The binder covers a patch of its target, a SnoaL-like domain-containing protein from Actinomycetes, where a helix near the N-terminus lies beside a strand. The helix offers several polar side chains, and the strand adds hydrophobic ones.

Target sequence: MPRTPQAVFADHGNRLGTGNLDLISQNYTEDAVLITPEGVLRGRQGVKDGIGRLLADLPDADWQLTPQFAGNVLFLQWTATSATHQATDGVDTFVFRDGLISAQTVRYTLTPRTA

Starting minibinder, 63 residues: MKKTPYEVASEIAEKYAEQGIILIFTFSPDGKTIGLKIVLNASPELKEKIFKETKEEVEKIKQ

Computed backbone of the complex, before any changes:
């Protein structure tokens, strides 16, 4: 039986905590797409590029998550606060297939903290 | 066959996620210590039990 979307999402959060982009990308399908306001990033390398940018924007961030699951789709609202920057409007959609992430949208606005 | 704290936490997170409980942990820079960062859909009692279980399992791999 493939992992549930909930299990895959929890694993995604835990892999993000390691900062290891190879480990993070292996939780996605080989044909995955990561869709951002700047464009579409494809495959596991695209995932590493996009997630790498997120982690660089918000290093060691304190996160708050509000997930809503519907079948193989997750709508995630989030906030993240790092030492220097924050995102208060984070929204992702995840699509799961065969116990992996097959598609993700990511949108957030990066702002200085206490500016 | 020695597991890392990440692998222990990941196995525990997967077990509870099948029950609809989301566990996301923090890991020390050296990867040897673990904290519980996010818990969703669990009572305070269950949260405490899970954290204790996780710390016990991590201690076992240090042996």
């Amino acid at each position: 039986m493939p992992r549930t979307p909930q299990a895959v999402f929890a694993d995604h959060g835990n892999r993000l905590g390691t900062g290891n982009l190879d480990l993070i990308s292996q939780n996605y399908t080989e044909d995955a797409v990561l869709i951002t306001p700047e464009g579409v990033l494809r495959g596991r390398q695209g995932v590493k590029d996009g997630i790498g940018r997120l982690l660089a924007d918000l290093p060691d961030a304190d996160w708050q998550l509000t997930p809503q699951f519907a079948g193989n789709v997750l709508f995630l609202q989030w906030t993240a606060t790092s030492a220097t920057h924050q995102a208060t409007d984070g929204v992702d959609t995840f699509v799961f297939r065969d116990g992996l992430i097959s598609a993700q949208t990511v949108r957030y606005t990066l702002t200085p903290r206490t500016a | 066959m020695k597991k890392t704290p990440y692998e222990v936490a990941s196995e525990i997170a997967e077990k509870y996620a099948e029950q609809g409980i989301i566990l996301i942990f923090t890991f020390s820079p050296d990867g040897k210590t673990i904290g519980l960062k996010i818990v969703l859909n669990a009572s305070p009692e269950l949260k405490e039990k899970i954290f204790k279980e996780t710390k016990e399992e991590v201690e076992k791999i240090k042996q």

Nothing here was measured in a lab: both the structures and the effects of mutations are computer predictions.

At the start, binder Y6, on the first helix, hydrogen-bonded to target D11 and R15. The backbone of the binder's first strand bonded to target N14, while its second strand met target W63, L65 and P67. Each variant was made from the best design so far, and all mutations are in the binder.

## Variant 1: I22V/L23I

I22V/L23I, in the first strand, scored below the starting design. I22 had rested against target Q6 and F9, and the backbone of binder L23 had bonded to target N14. Valine's shorter reach may have mattered, but the variant could not be placed reliably on the target.

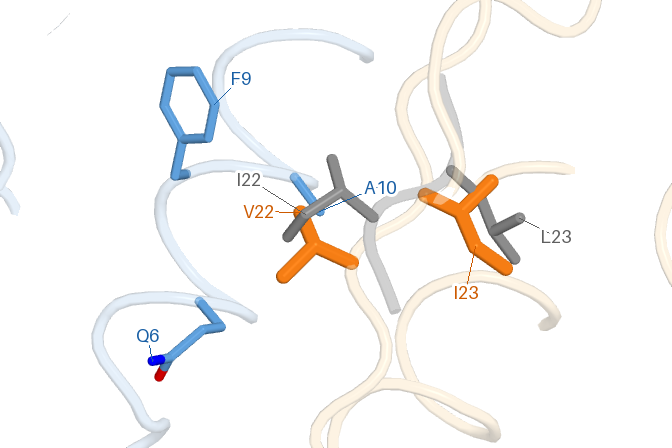
I22V/L23I near target Q6, F9 and A10, with old side chains gray, new ones orange and target residues blue. Throughout, dashed lines are the polar contacts of just the one model drawn; the text follows the consensus of the predictions, so the two can differ.

## Variant 2: I24Y/I38W

The calculation disfavored I24Y/I38W. The two strand isoleucines had lain against target G13 and L65, respectively. No dependable binding arrangement emerged, perhaps because one or both aromatic rings needed too much room.

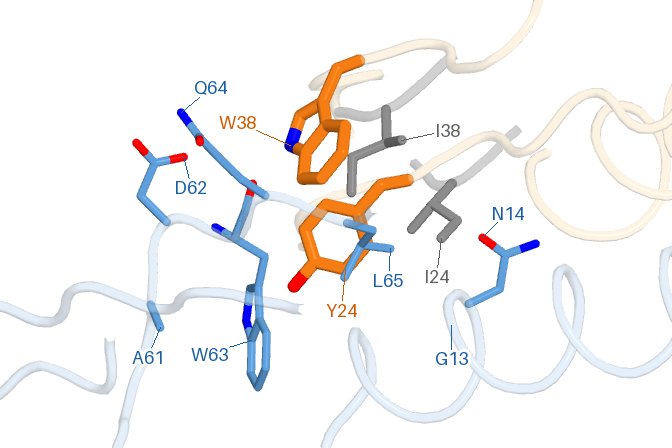
I24Y/I38W with target G13, N14, W63 and L65.

## Variant 3: I38A

I38A was predicted to be deleterious, and it left the binder's placement uncertain. Alanine removes most of the side chain that touched target L65, which suggests that this hydrophobic contact helps seat the second strand.

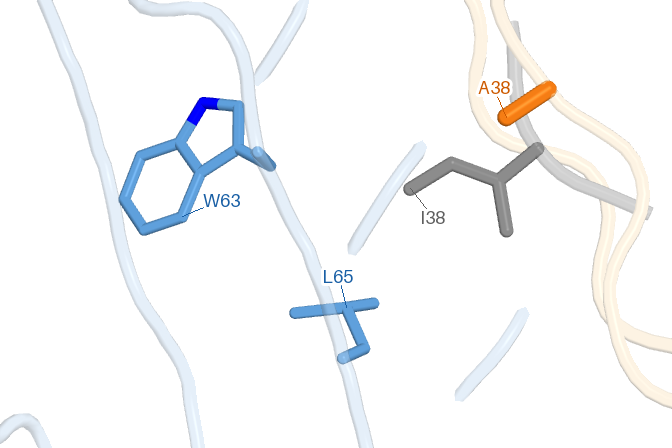
I38A beside target W63 and L65.

## Variant 4: L23K

L23K was predicted to impair binding. Binder L23 had bonded to target N14 through its backbone, which lysine could also do. With no trustworthy model of the new complex, the contacts leave this result unexplained.

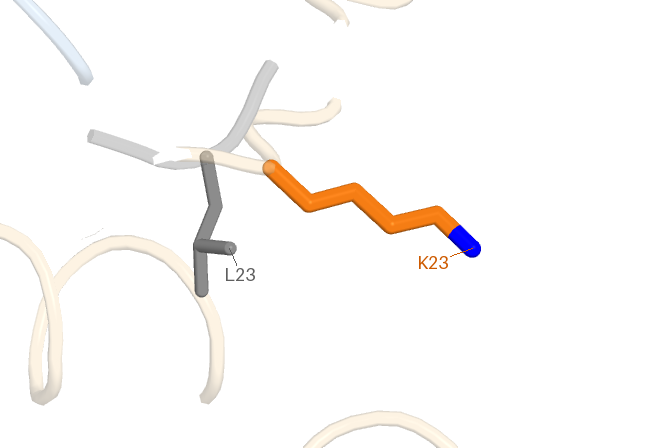
L23K, with the variant overlaid on the earlier design's pose.

## Variant 5: Y6R/L40W

Y6R/L40W scored below the start. Besides its hydrogen bonds, Y6 had nestled among target N14, R15, T18 and L23, while second-strand L40 touched target P67. Arginine may be a poor substitute for a ring in that site, but the complex was uncertain and either mutation could be responsible.

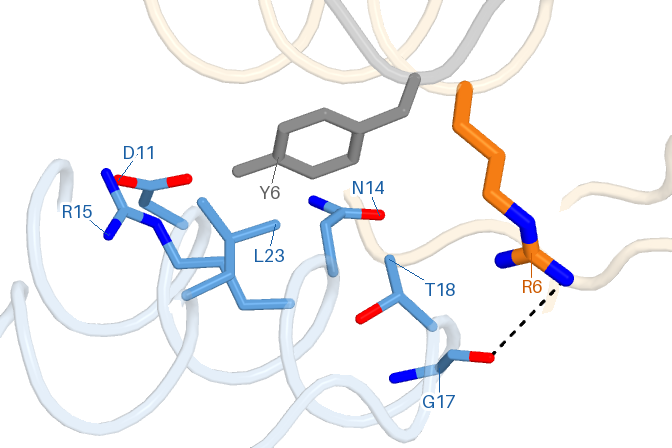
Y6R among target D11, N14, R15, T18 and L23.

## Variant 6: F25Y/T26K

F25Y/T26K was strongly favored by the calculation and became the best design so far. In the first strand, Y25 kept the backbone bond to target N14, and position 26 had no consistent target contact before or after. Binder Y6 lost its bond to target R15, and binder E14 eased away from target R3. These contacts do not account for the gain.

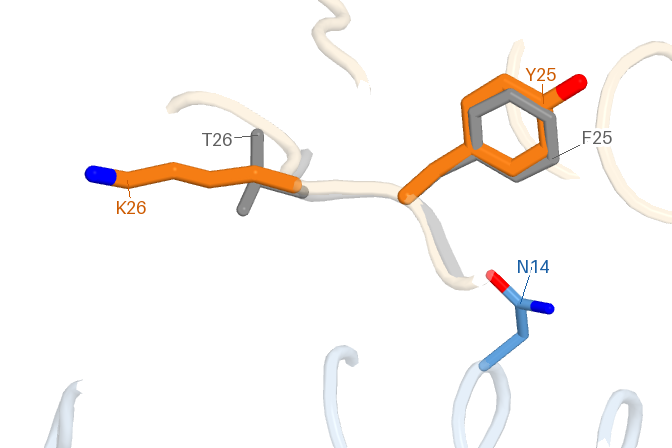
F25Y/T26K near target N14.

## Variant 7: E14L/A17R

E14L/A17R scored far below the new best design. On the first helix, E14 had only grazed target R3 and A7, while A17 sat against target Q6 and A7. The variant had no reliable placement, possibly because arginine is too long for the space alanine occupied.

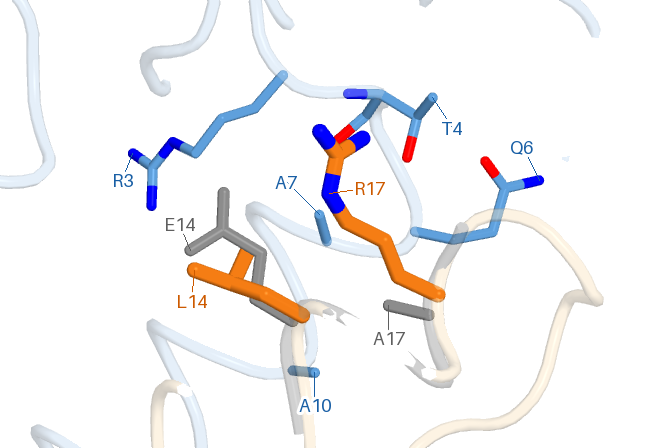
E14L/A17R overlaid on the earlier design's pose, near target R3, Q6 and A7.

## Variant 8: E18I/I22L

E18I/I22L was predicted to be highly deleterious. Helix residue E18 had just brushed target T4, whereas I22 fitted against target Q6, F9 and A10. The new complex was uncertain. Isoleucine's shape may matter at position 22, although neither leucine nor valine was tested alone.

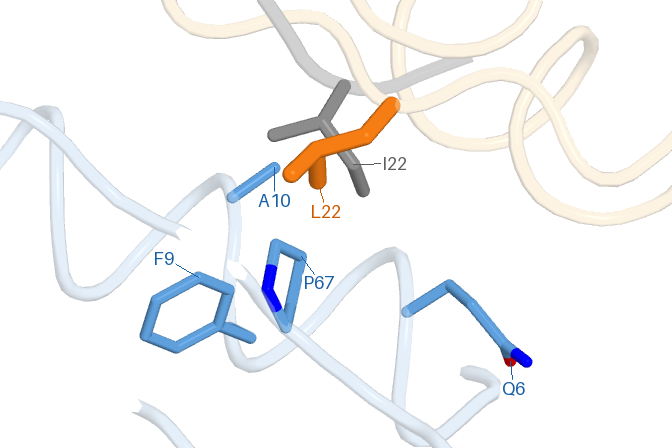
I22L with target Q6, F9, A10 and P67.

## Variant 9: A17L

The calculation strongly disfavored A17L. Leucine still touched target Q6 and A7, and binder Y6, K26 and F27 gained polar contacts with target R15, D60 and G17, respectively. However, binder I22 lost target Q6, and binder K37 lost its bond to target A61. The larger side chain may have shifted the binder into a poorer overall fit.

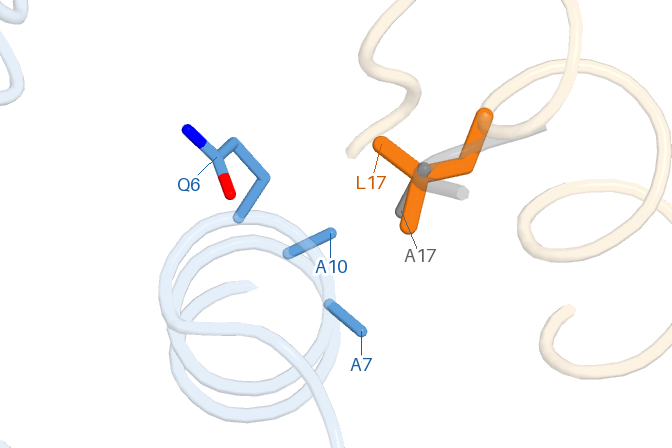
A17L beside target Q6, A7 and A10.

## Variant 10: I24Q

I24Q was predicted to impair binding severely, and gave no credible pose. I24 had covered target G13. Glycine has no side chain and leaves a shallow hollow on a helix, which probably suits a hydrophobic partner better than an amide that needs hydrogen bonds.

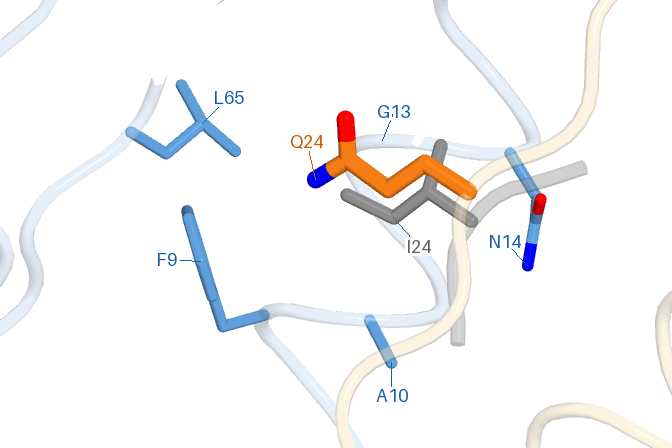
I24Q near target F9, A10, G13, N14 and L65.

## Variant 11: A13S/F51E

A13S/F51E was predicted to be highly beneficial, and both mutations were carried forward. On the first helix, A13 had scarcely reached target N14, whereas serine hydrogen-bonded to it. Binder Y6 regained its bond to target R15 and binder F27 settled against target G17 and T18, though binder I38 lost target W63. Position 51, on the second helix, made no lasting target contact in either form. The serine bond is a plausible contributor, but the credit belongs to the pair.

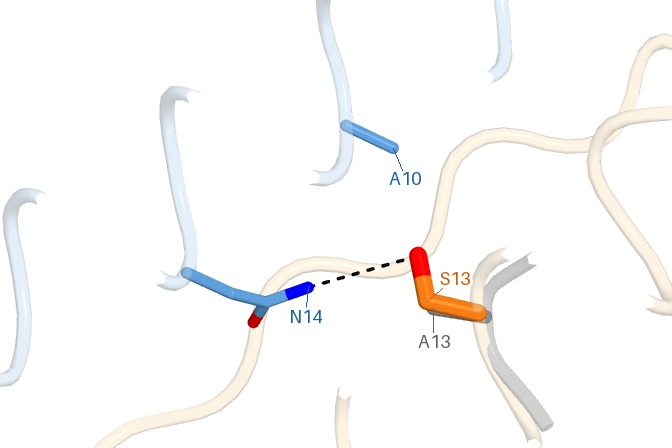
A13S beside target A10 and N14.

## Variant 12: K37S

K37S scored above variant 11 and replaced it as the best design so far. This second-strand lysine had bonded to the backbone of target A61, while serine had no stable target contact. Binder K26 gained a salt bridge to target D62, and binder I38 recovered target W63. Removing the long lysine may have allowed these contacts, outweighing the loss of binder S13's bond to target N14 and binder I22's contact with target Q6.

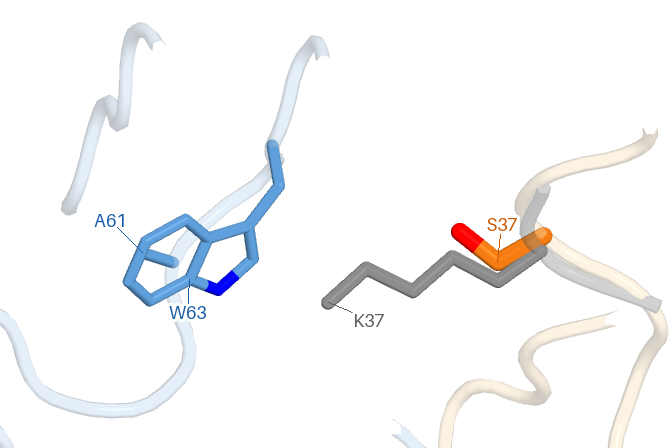
K37S near target A61 and W63.

## Variant 13: I24L/Y25F

I24L/Y25F scored far below variant 12. L24 still covered target G13 and also reached target L65, and F25 kept the backbone bond to target N14. Binder S13 and K26 gained hydrogen bonds, but binder L23 lost its backbone bond to target N14. The first strand may have sat less well, even with such conservative mutations.

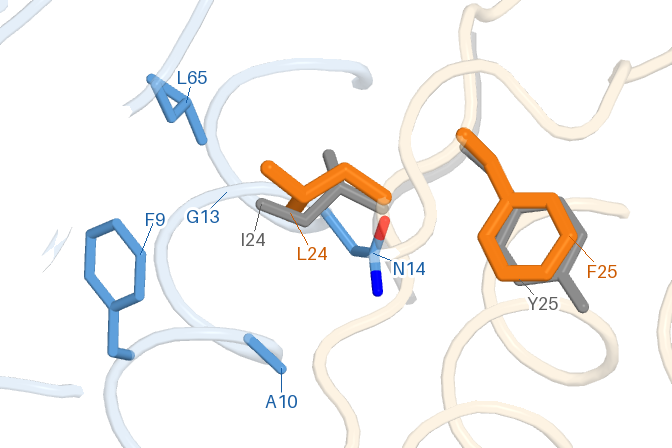
I24L/Y25F with target G13, N14 and L65.

## Variant 14: I38Y/L40E

I38Y/L40E was disfavored by the calculation. Position 38 kept target L65 but exchanged W63 for P67, while E40 gave up leucine's contact with target P67. Packing also shifted along the target helix. A charged glutamate is probably a poor match for proline's nonpolar ring, though the tyrosine may share the blame.

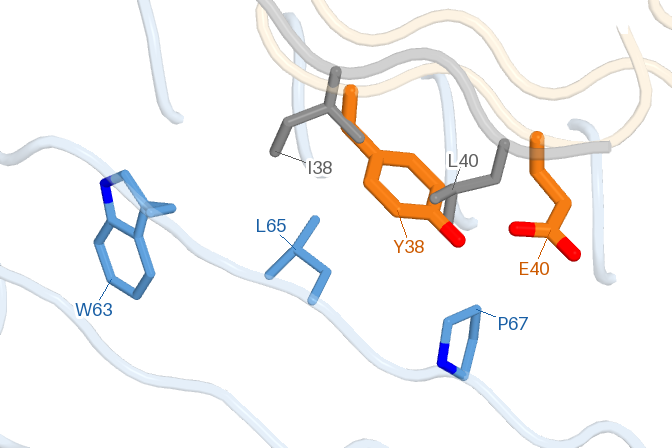
I38Y/L40E along target W63, L65 and P67.

## Variant 15: Y6D/L23H

Y6D/L23H was predicted to weaken binding sharply. Y6 had bonded to target D11 and R15, and the backbone of binder L23 to target N14. The variant could not be positioned with confidence. Aspartate lacks the ring and might repel target D11, but its effect cannot be separated from the histidine's.

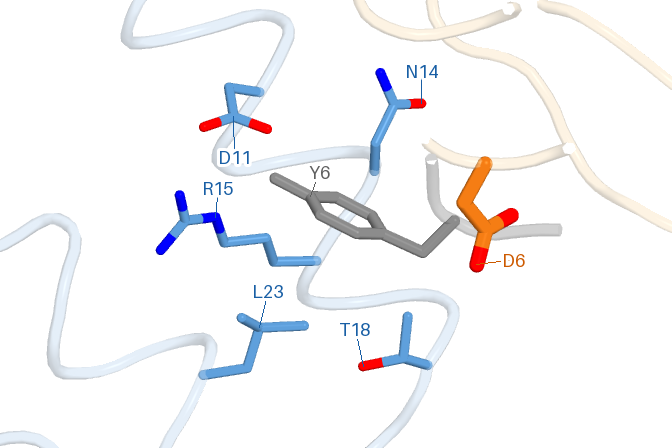
Y6D among target D11, N14, R15, T18 and L23.

## Variant 16: A9G/K26R

A9G/K26R scored below the best design so far. Arginine preserved lysine's links to target D60 and D62 and added a bond to the backbone of target A61. Glycine lost alanine's contact with target N14, binder F27 also left that residue, and binder Y6 lost its hydrogen bonds. Because glycine tends to destabilize helices, it may have loosened the segment carrying Y6.

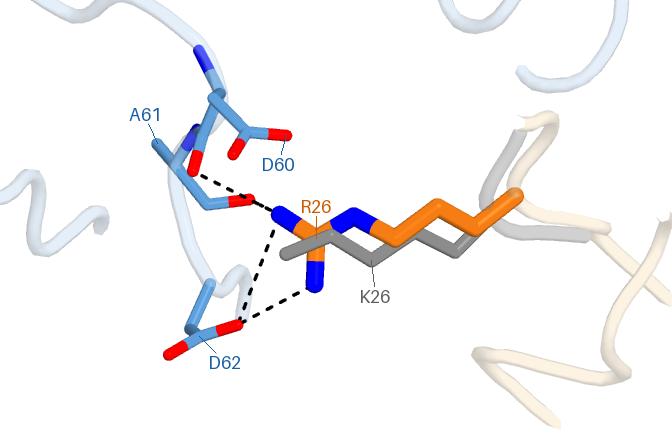
K26R beside target D60, A61 and D62.

## Variant 17: F27I/L40P

The calculation heavily disfavored F27I/L40P. F27 had spread across target N14, G17 and T18, and L40 had met target P67. No convincing complex emerged. Isoleucine offers less surface than a ring and proline disrupts strand hydrogen bonding, so either could have contributed.

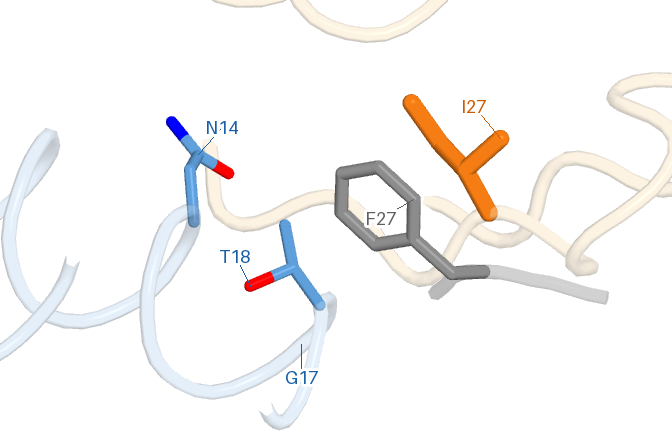
F27I near target N14, G17 and T18.

## What this target wants

The best design overall was variant 12, which carried A13S/F25Y/T26K/K37S/F51E. It scored far above the start, and its interface was predicted with confidence.

Final sequence: MKKTPYEVASEISEKYAEQGIILIYKFSPDGKTIGLSIVLNASPELKEKIEKETKEEVEKIKQ

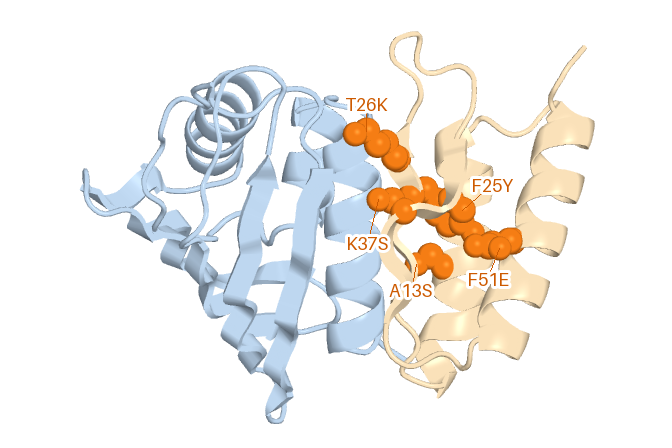
The final complex, with the target pale blue, the binder pale orange and side chains that differ from the start as orange spheres.

The predictions favor a binder that surrounds target N14, with backbone hydrogen bonds from positions 23 and 25 and packing from Y6, A9 and F27. Tyrosine appears to suit position 6 because it can both pack and bond to target D11 and R15.

Nearby, they favor a small alanine at binder position 17 and branched hydrophobic residues on the strands: I22 against target F69, I24 over target G13, I38 against target W63 and L65, and L40 on target P67. At the edge, a positive side chain at 26 can pair with target D62, and serine was preferred to lysine at 37. Y25/K26 and S13/E51 are supported only as pairs.

The clearest things to avoid, each disfavored alone, are a bulkier leucine at 17, lysine at 23, polar glutamine at 24 and trimming 38 to alanine. Paired mutations also argue, less directly, against charge at 6, glycine at 9 and aromatic rings at 24 or 38.